Scientist: What surface are we trying to cover on this protein-glutamate O-methyltransferase from Nitrososphaerota?

The target sequence is: MSVLEAITDQQLEQIGKIMKDKIGKDLKQFKKPFLGRRITARMRSVGVVDGSEYAKILASDATEPTLLFKSFSINVTEFYRDLFVWQLISSKIIPEITKKRTALKVWSAGCASGEEPYSLAILLREALGQRSKFSVIATDISAEAIARAKKGQYLTQNIKNLTPDLVSKYLISNGNDSYTVNDSIKETVTFEQGDILSYPVDKADLITCRNVLIYYDKPAQELVFKRFHKSLVSDGYLVIGQDETMMGVESSKLFSCAFARERIYKNTTPEVRQQ

The starting 94-residue minibinder is: MTERERRIRERAEERAREVQERGIDVEDAILHTLDAIDNVAENLESVIEELEDGDDEDRDELLQEARRILDRLQEHAIELKLLYELLEAQEAQQ

Computed backbone of the complex, before any changes:
């Protein structure tokens, strides 16, 4: 048996109750293997091999619940992740939205260290012009990720999909292969810590929620899609990650597939399947 | 230990030596990769279930291919879990 998956269902339930009591976080929304691996890693860090002993530490230690929750943060990303998706958003989606609206609201749900919301801001500025009106709301469950995103500091490897022209326009070199997003872009993005299952956004024209849903179980994904349906304008767009799918999710019928390869969906009730 | 399990262990041990020789910290990446494998396997299991209940013209071929892919994913997951354990053991010796 792998050490990474040695947590019993009973121990996982016990840990989940403690986490909800101590920091108000509901772990039931996540896949059990994901939770098991993170819990096991924390157990090794604090020197215990038994999930019930770890639960005691969680209940008594003032900081361990926060450290465990922090370990759920996913910070492996880059500007314009899956560049062809962003090219389609720029060439097809944004022009369609702007036929109807002069000011845009966009939600980056699960924004991690900020590459996605800043990519949205740069893309919008380029597509709509320097005087354009838009706002990007960026949320993530990790307070640490939000803090890093607000600094807007990145290494060359994180910005490799940005052209030299875009870098010169929107980023400031710090030296040592480090860059900071300039203020003209930062001011378009509002970062907040928030759970995508409860954070309130309404009348969004576009939601990106990419490479996050793979950690949620199907019931939680149902709730997320229902919330996105309510958060989007009636003909708004949803973009999910390349490794994600709406297959097997009932709420997926609240959307129609606009571009299957790019994982772009339109917020309209799909036509009822004629059975 | 089966022959398949032995080969998986041998590959993980070889990879652990390569990681140690290059001085790369890959444990976090392994955890994320295991998450991705779980997601793909779960989606593929859904596809298999739909094919088993359907009357698709190429049903038997599609099922065979889908199950083959699932088996390969499980093998990679086992190898990554072993690699993680080997790397953790190496760090404990420091």
């Amino acid at each position: 048996m792998s050490v990474l998956e040695a947590i019993t269902d009973q121990q996982l339930e016990q840990i989940g109750k403690i986490m909800k009591d101590k920091i108000g976080k509901d772990l039931k929304q996540f896949k059990k293997p994901f939770l098991g691996r993170r819990i096991t890693a924390r157990m090794r860090s604090v020197g215990v091999v038994d999930g019930s002993e770890y639960a005691k530490i969680l209940a008594s230690d003032a900081t361990e619940p926060t450290l465990l929750f922090k370990s759920f943060s996913i910070n492996v990303t880059e500007f314009y992740r899956d560049l062809f998706v962003w090219q389609l958003i720029s060439s097809k989606i944004i022009p369609e939205i702007t036929k109807k609206r002069t000011a845009l609201k966009v939600w980056s749900a699960g924004c991690a260290s900020g590459e996605e919301p800043y990519s949205l801001a740069i893309l919008l500025r380029e597509a709509l012009g320097q005087r354009s009106k838009f706002s990007v709301i960026a949320t993530d469950i990790s307070a640490e990720a939000i803090a890093r995103a607000k600094k807007g500091q990145y290494l060359t490897q994180n910005i490799k999909n940005l052209t030299p022209d875009l870098v010169s326009k929107y980023l400031i070199s710090n030296g040592n292969d480090s860059y900071t997003v300039n203020d003209s872009i930062k001011e378009t993005v509002t970062f907040e810590q928030g759970d995508i299952l409860s954070y309130p956004v309404d009348k969004a024209d576009l939601i990106t929620c990419r490479n996050v849903l793979i950690y949620y179980d199907k019931p939680a994904q149902e709730l997320v899609f229902k919330r996105f349906h309510k958060s989007l304008v009636s003909d708004g767009y949803l973009v999910i990650g390349q490794d994600e799918t709406m297959m097997g999710v009932e709420s997926s019928k609240l959307f129609s597939c606009a571009f299957a390869r790019e994982r772009i969906y339109k917020n309209t009730t799909p036509e009822v399947r004629q059975q | 230990m089966t022959e398949r399990e032995r080969r998986i262990r041998e590959r993980a041990e070889e990879r652990a030596r390569e990681v140690q020789e290059r001085g790369i910290d890959v444990e976090d990446a392994i955890l994320h990769t295991l998450d991705a494998i779980d997601n793909v396997a779960e989606n593929l299991e859904s596809v298999i279930e739909e094919l088993e209940d359907g009357d698709d013209e190429d049903r038997d071929e599609l099922l065979q291919e889908a199950r083959r892919i699932l088996d390969r994913l499980q093998e990679h997951a086992i190898e990554l879990k072993l690699l993680y354990e080997l790397l953790e053991a190496q760090e404990a010796q420091q």

Colleague: A patch made mostly of helices and loops, mixing charged and hydrophobic side chains. Every structure and binding outcome here is predicted rather than measured.

Scientist: Take the binder's leucine 31 to glutamate, glutamate 50 to tryptophan and glutamate 85 to tryptophan. Is that mutant an upgrade or a downgrade?

Colleague: A predicted downgrade. Positions 31 and 50 sit in helix 2, and 85 in helix 3. Neither this mutant nor the starting design docks convincingly, so contacts can't explain it.

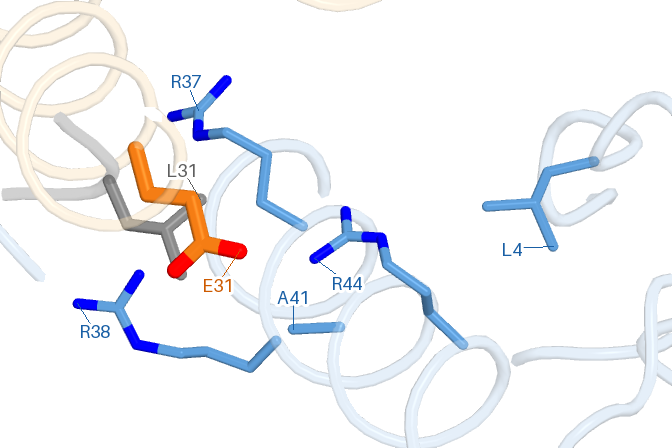
Leucine 31 to glutamate near target Arg37, Arg38 and Ala41, with the old side chain gray, the new one orange and target residues blue. Dashes in these pictures mark polar contacts in a single prediction; the description keeps to bonds found in a majority of the models.

Scientist: Would leucine 31 to phenylalanine, glutamate 42 to threonine and glutamate 88 to tyrosine hurt binding?

Colleague: Yes, they're predicted to hurt. Helices 2 and 3 each lose an acid and gain a ring, but the binder's placement stays uncertain, as does the cause.

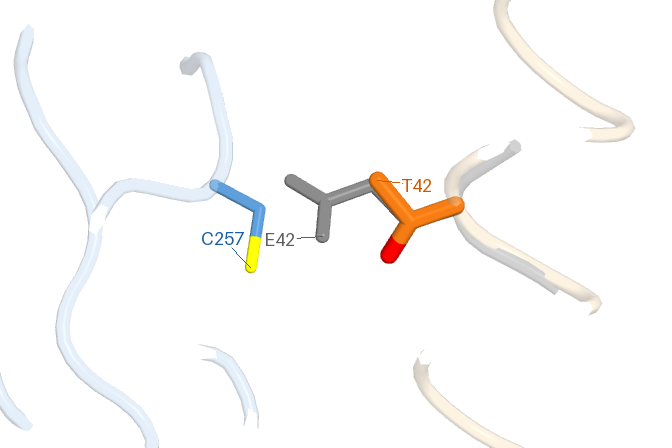
Glutamate 42 to threonine near target Cys257, with the old binder overlaid on the new pose.

Scientist: If we introduce glutamate 18 to arginine, should we expect improvement?

Colleague: No, expect no meaningful change. Reversing this charge in helix 1 still leaves the binder without a reliable position.

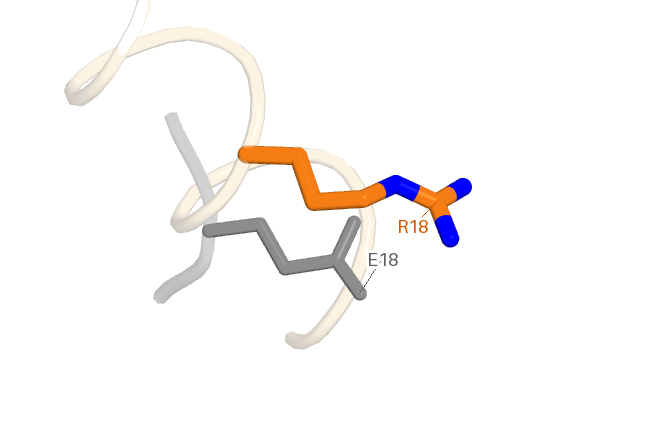
Glutamate 18 to arginine, with the old binder overlaid on the new pose and no target residue near enough to draw.

Scientist: With leucine 34 to isoleucine, aspartate 38 to glutamate and glutamate 42 to leucine, is binding tightened or loosened?

Colleague: Loosened, going by the prediction. All three lie along helix 2, with no trustworthy contacts to interpret.

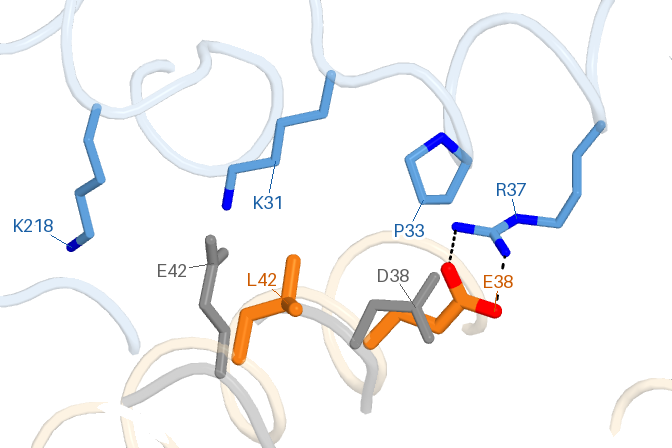
Aspartate 38 to glutamate and glutamate 42 to leucine, with target Lys31, Pro33, Arg37 and Lys218.

Scientist: Would leucine 31 to valine, glutamate 50 to tryptophan and glutamate 85 to asparagine make a stronger or weaker candidate?

Colleague: Weaker, as modelled. The docking is again too uncertain to say why, and the starting design remains our baseline.

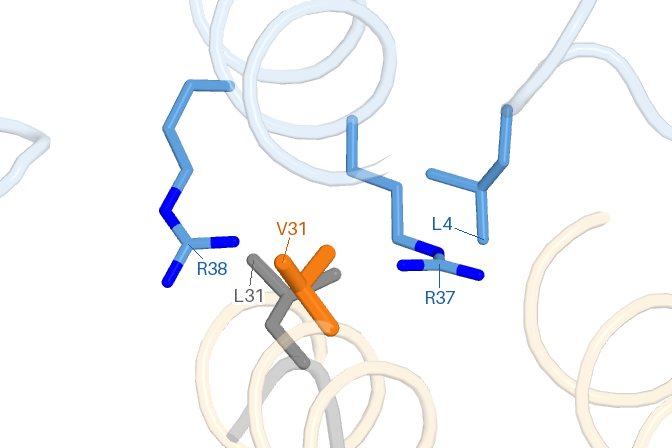
Leucine 31 to valine, with target Leu4, Arg37 and Arg38.

Scientist: Tell me whether combining glutamate 18 to arginine, leucine 31 to phenylalanine and histidine 32 to glutamate gains or loses affinity.

Colleague: It gains a great deal of predicted affinity, and the binder now has a well-defined position. Its Arg18 forms a salt bridge with target Glu78 and a hydrogen bond to target Asn161. On helix 2, Phe31 lies against the target's Arg37, Arg38 and Ala41, plausibly because arginine's long side chain gives a ring something to rest on. Binder Glu32 meets target Val76.

No single substitution earns the credit: Arg18 alone changes little, Phe31 also appears in a losing mutant, and Glu32 isn't isolated. All three carry forward as the baseline.

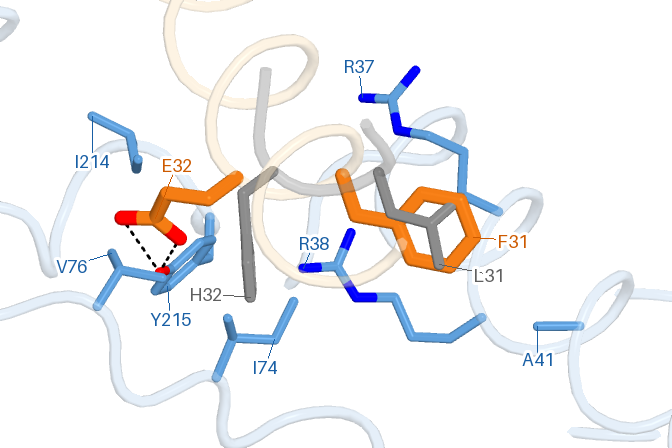
Histidine 32 to glutamate and leucine 31 to phenylalanine, with target Arg37, Arg38, Ala41, Ile74 and Val76.

Scientist: Is glutamate 21 to lysine, with alanine 29 to leucine and leucine 34 to isoleucine, an upgrade or a downgrade?

Colleague: A computed downgrade. In helix 1, Glu21 has a salt bridge with target Lys160 and a backbone hydrogen bond with target Gln157, whereas Lys21 merely rests against that glutamine. The binder's Leu29 finds no steady partner, its Ile34 still meets target Arg37, and its Glu32 and Asp38 lose their packing on target Val76 and Pro33. The lost charge pair may contribute to the decline.

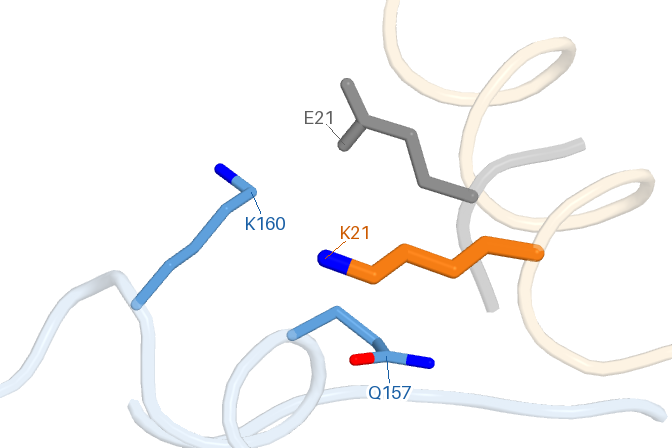
Glutamate 21 to lysine, with target Gln157 and Lys160.

Scientist: Would valine 40 to leucine hurt how the binder sticks?

Colleague: No, it's predicted to help, actually. Both side chains reach from helix 2 to target Asp243. The longer leucine may fit more snugly, and it generally suits helices better, though the contacts don't settle the reason. Leu40 joins the baseline.

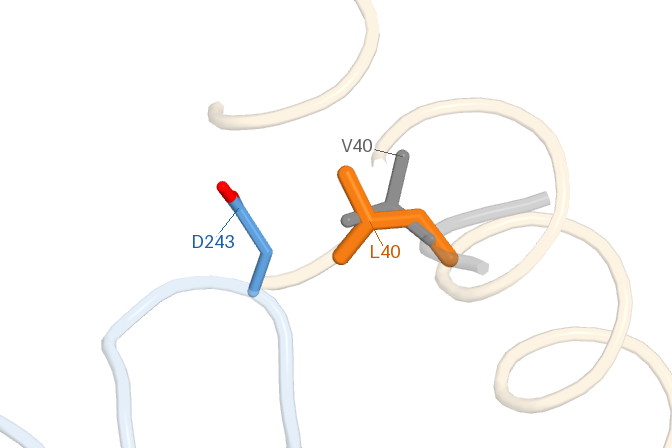
Valine 40 to leucine, beside target Asp243.

Scientist: Should we expect improvement from aspartate 28 to arginine, leucine 40 to phenylalanine and asparagine 43 to leucine?

Colleague: No, expect a steep decline. In helix 2, Asp28 lies against target Ile74. Arg28 instead hydrogen-bonds to the backbone of target Ser71 and Ser73, but brings positive charge near target Arg38. Binder Arg22 also loses its hydrogen bonds to the backbone of target Val76 and Thr77, while gaining a salt bridge with target Glu78. Binder positions 40 and 43 keep their partners, so repulsion and disturbed loop contacts are plausible causes.

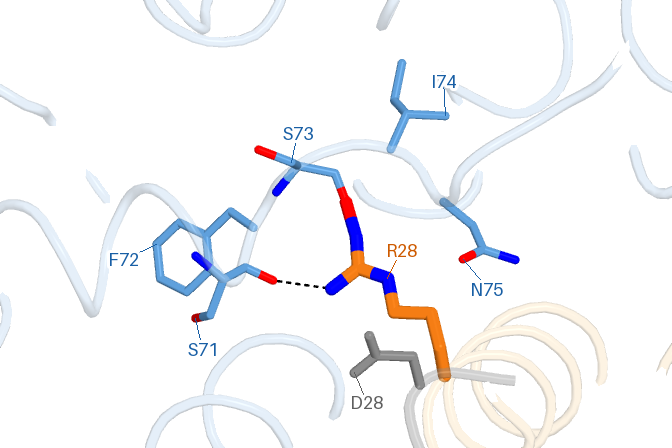
Aspartate 28 to arginine, with target Ser71, Ser73, Ile74 and Asn75.

Scientist: With leucine 40 to phenylalanine alone, is binding tightened or loosened?

Colleague: Seemingly neither, in the prediction. The ring extends contact from target Asp243 to Glu244 and Thr245 without evident benefit, so Leu40 stays. This suggests the previous decline involves Arg28 or Leu43 on the binder.

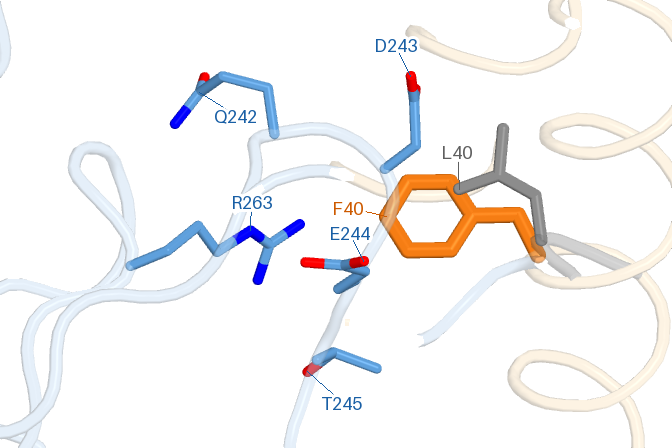
Leucine 40 to phenylalanine, with target Asp243, Glu244 and Thr245.

Scientist: Would glutamate 61 to arginine make a stronger or weaker candidate?

Colleague: Neither; it's modelled as equivalent. Glu61 in helix 3 grazes target Met247, and arginine lies more fully against it, apparently to little effect. The baseline stands.

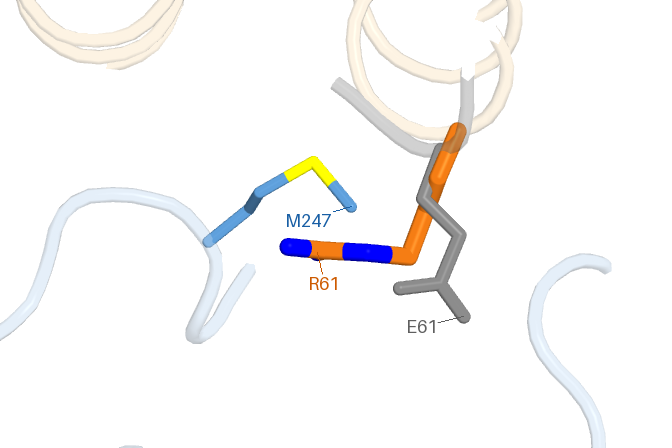
Glutamate 61 to arginine, beside target Met247.

Scientist: Does a mutant with alanine 36 to methionine, glutamate 42 to glycine and isoleucine 69 to glutamine gain or lose affinity?

Colleague: It loses predicted affinity. Gly42 gives up a salt bridge with target Lys31 and may destabilize helix 2. On that helix, Met36 meets target Asp243 as alanine does, while Gln69 in helix 3 only brushes the same loop. Binder Phe31 and Asp35 lose packing against target Arg38 and Ile214, respectively. The blame can't be pinned on one substitution.

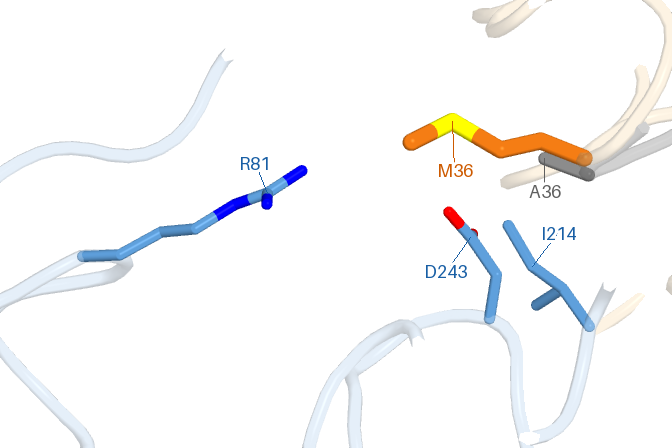
Alanine 36 to methionine, with target Arg81, Ile214 and Asp243.

Scientist: Is glutamate 61 to serine an upgrade or a downgrade?

Colleague: Neither; a predicted sideways move, and it isn't kept. Serine skims target Met247 just as glutamate does. With acidic, basic and small side chains faring alike, this position looks peripheral.

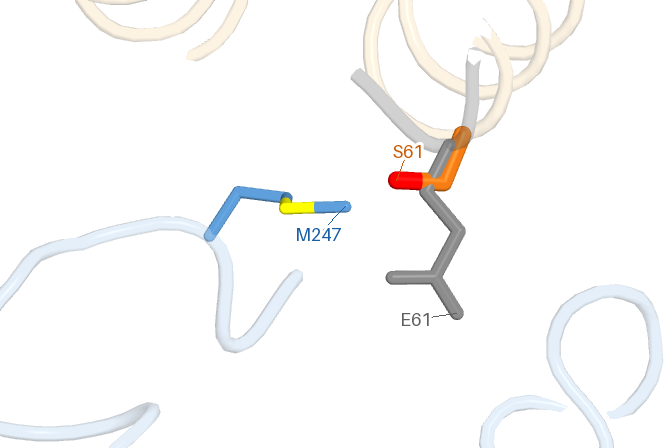
Glutamate 61 to serine, beside target Met247.

Scientist: Would arginine 68 to threonine hurt binding?

Colleague: No, no real effect is expected. Arg68 in helix 3 sits near the similarly charged target Arg263. Threonine removes that pairing and keeps only a faint contact, so any repulsion there seems to cost little. Arg68 stays.

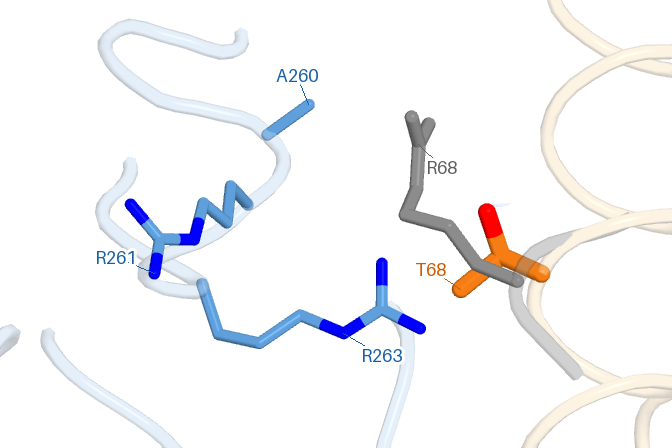
Arginine 68 to threonine, with target Ala260, Arg261 and Arg263.

Scientist: If we introduce aspartate 28 to leucine, aspartate 35 to tryptophan and leucine 40 to serine, should the binder improve?

Colleague: No, expect a large decline. Asp35 in helix 2 forms salt bridges with target Arg37 and Arg38 while touching target Ile214 and Tyr215. Tryptophan spreads onto the target's Lys31, Pro33 and Phe34 but forfeits those bridges. Binder Leu28 loses the contact with target Ile74, and Ser40 hardly reaches target Asp243. The added bulk probably can't repay the lost charge pairing and packing, though the three effects can't be separated.

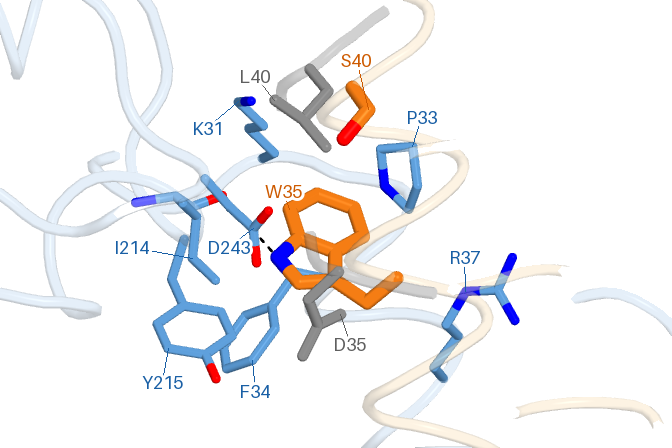
Aspartate 35 to tryptophan and leucine 40 to serine, with target Phe34, Arg37, Ile214, Tyr215 and Asp243.

Scientist: Which design comes out best overall?

Colleague: The one carrying glutamate 18 to arginine, leucine 31 to phenylalanine, histidine 32 to glutamate and valine 40 to leucine. It's predicted to bind far better than the start, with a confidently modelled interface.

Its sequence is: MTERERRIRERAEERARRVQERGIDVEDAIFETLDAIDNLAENLESVIEELEDGDDEDRDELLQEARRILDRLQEHAIELKLLYELLEAQEAQQ

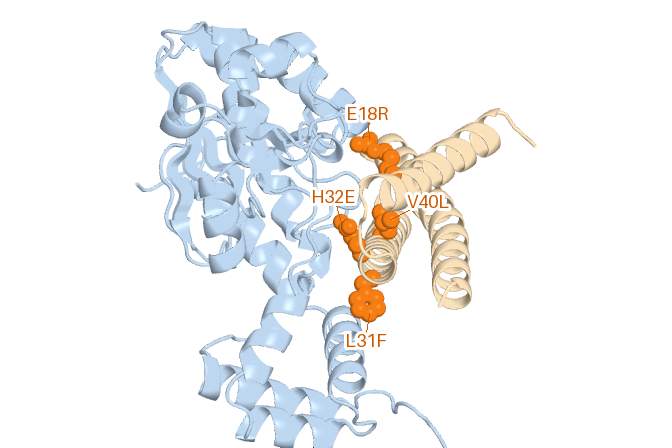
The whole final complex, with the target pale blue, the binder pale orange and side chains that differ from the start as orange spheres.

Scientist: So what does this target want from a binder?

Colleague: The predictions favor an interface centred on helix 2, with acids facing the target's basic residues. Binder Glu27 pairs with target Arg44, Glu32 with target Arg81, Asp35 and Asp38 with target Arg37, and Glu42 with target Lys31. Among those acids, an aromatic ring at 31 covers target Arg37, Arg38, Ala41 and Ile74, and leucine or phenylalanine at 40 suits the loop at target Asp243.

From the flanking helices, binder Arg18 and Arg72 pair with target Glu78 and Asp243, binder Glu65 pairs with target Arg263, and binder Arg22 holds the backbone of target Val76 and Thr77. Many of these roles rest on modelled contacts alone. Binder positions 61 and 68 appear tolerant.

The predictions argue against positive charge at binder positions 21 or 28, a bulky replacement for Asp35, a small polar residue at 40 and glycine at 42, though each warning comes from a mutant with several substitutions.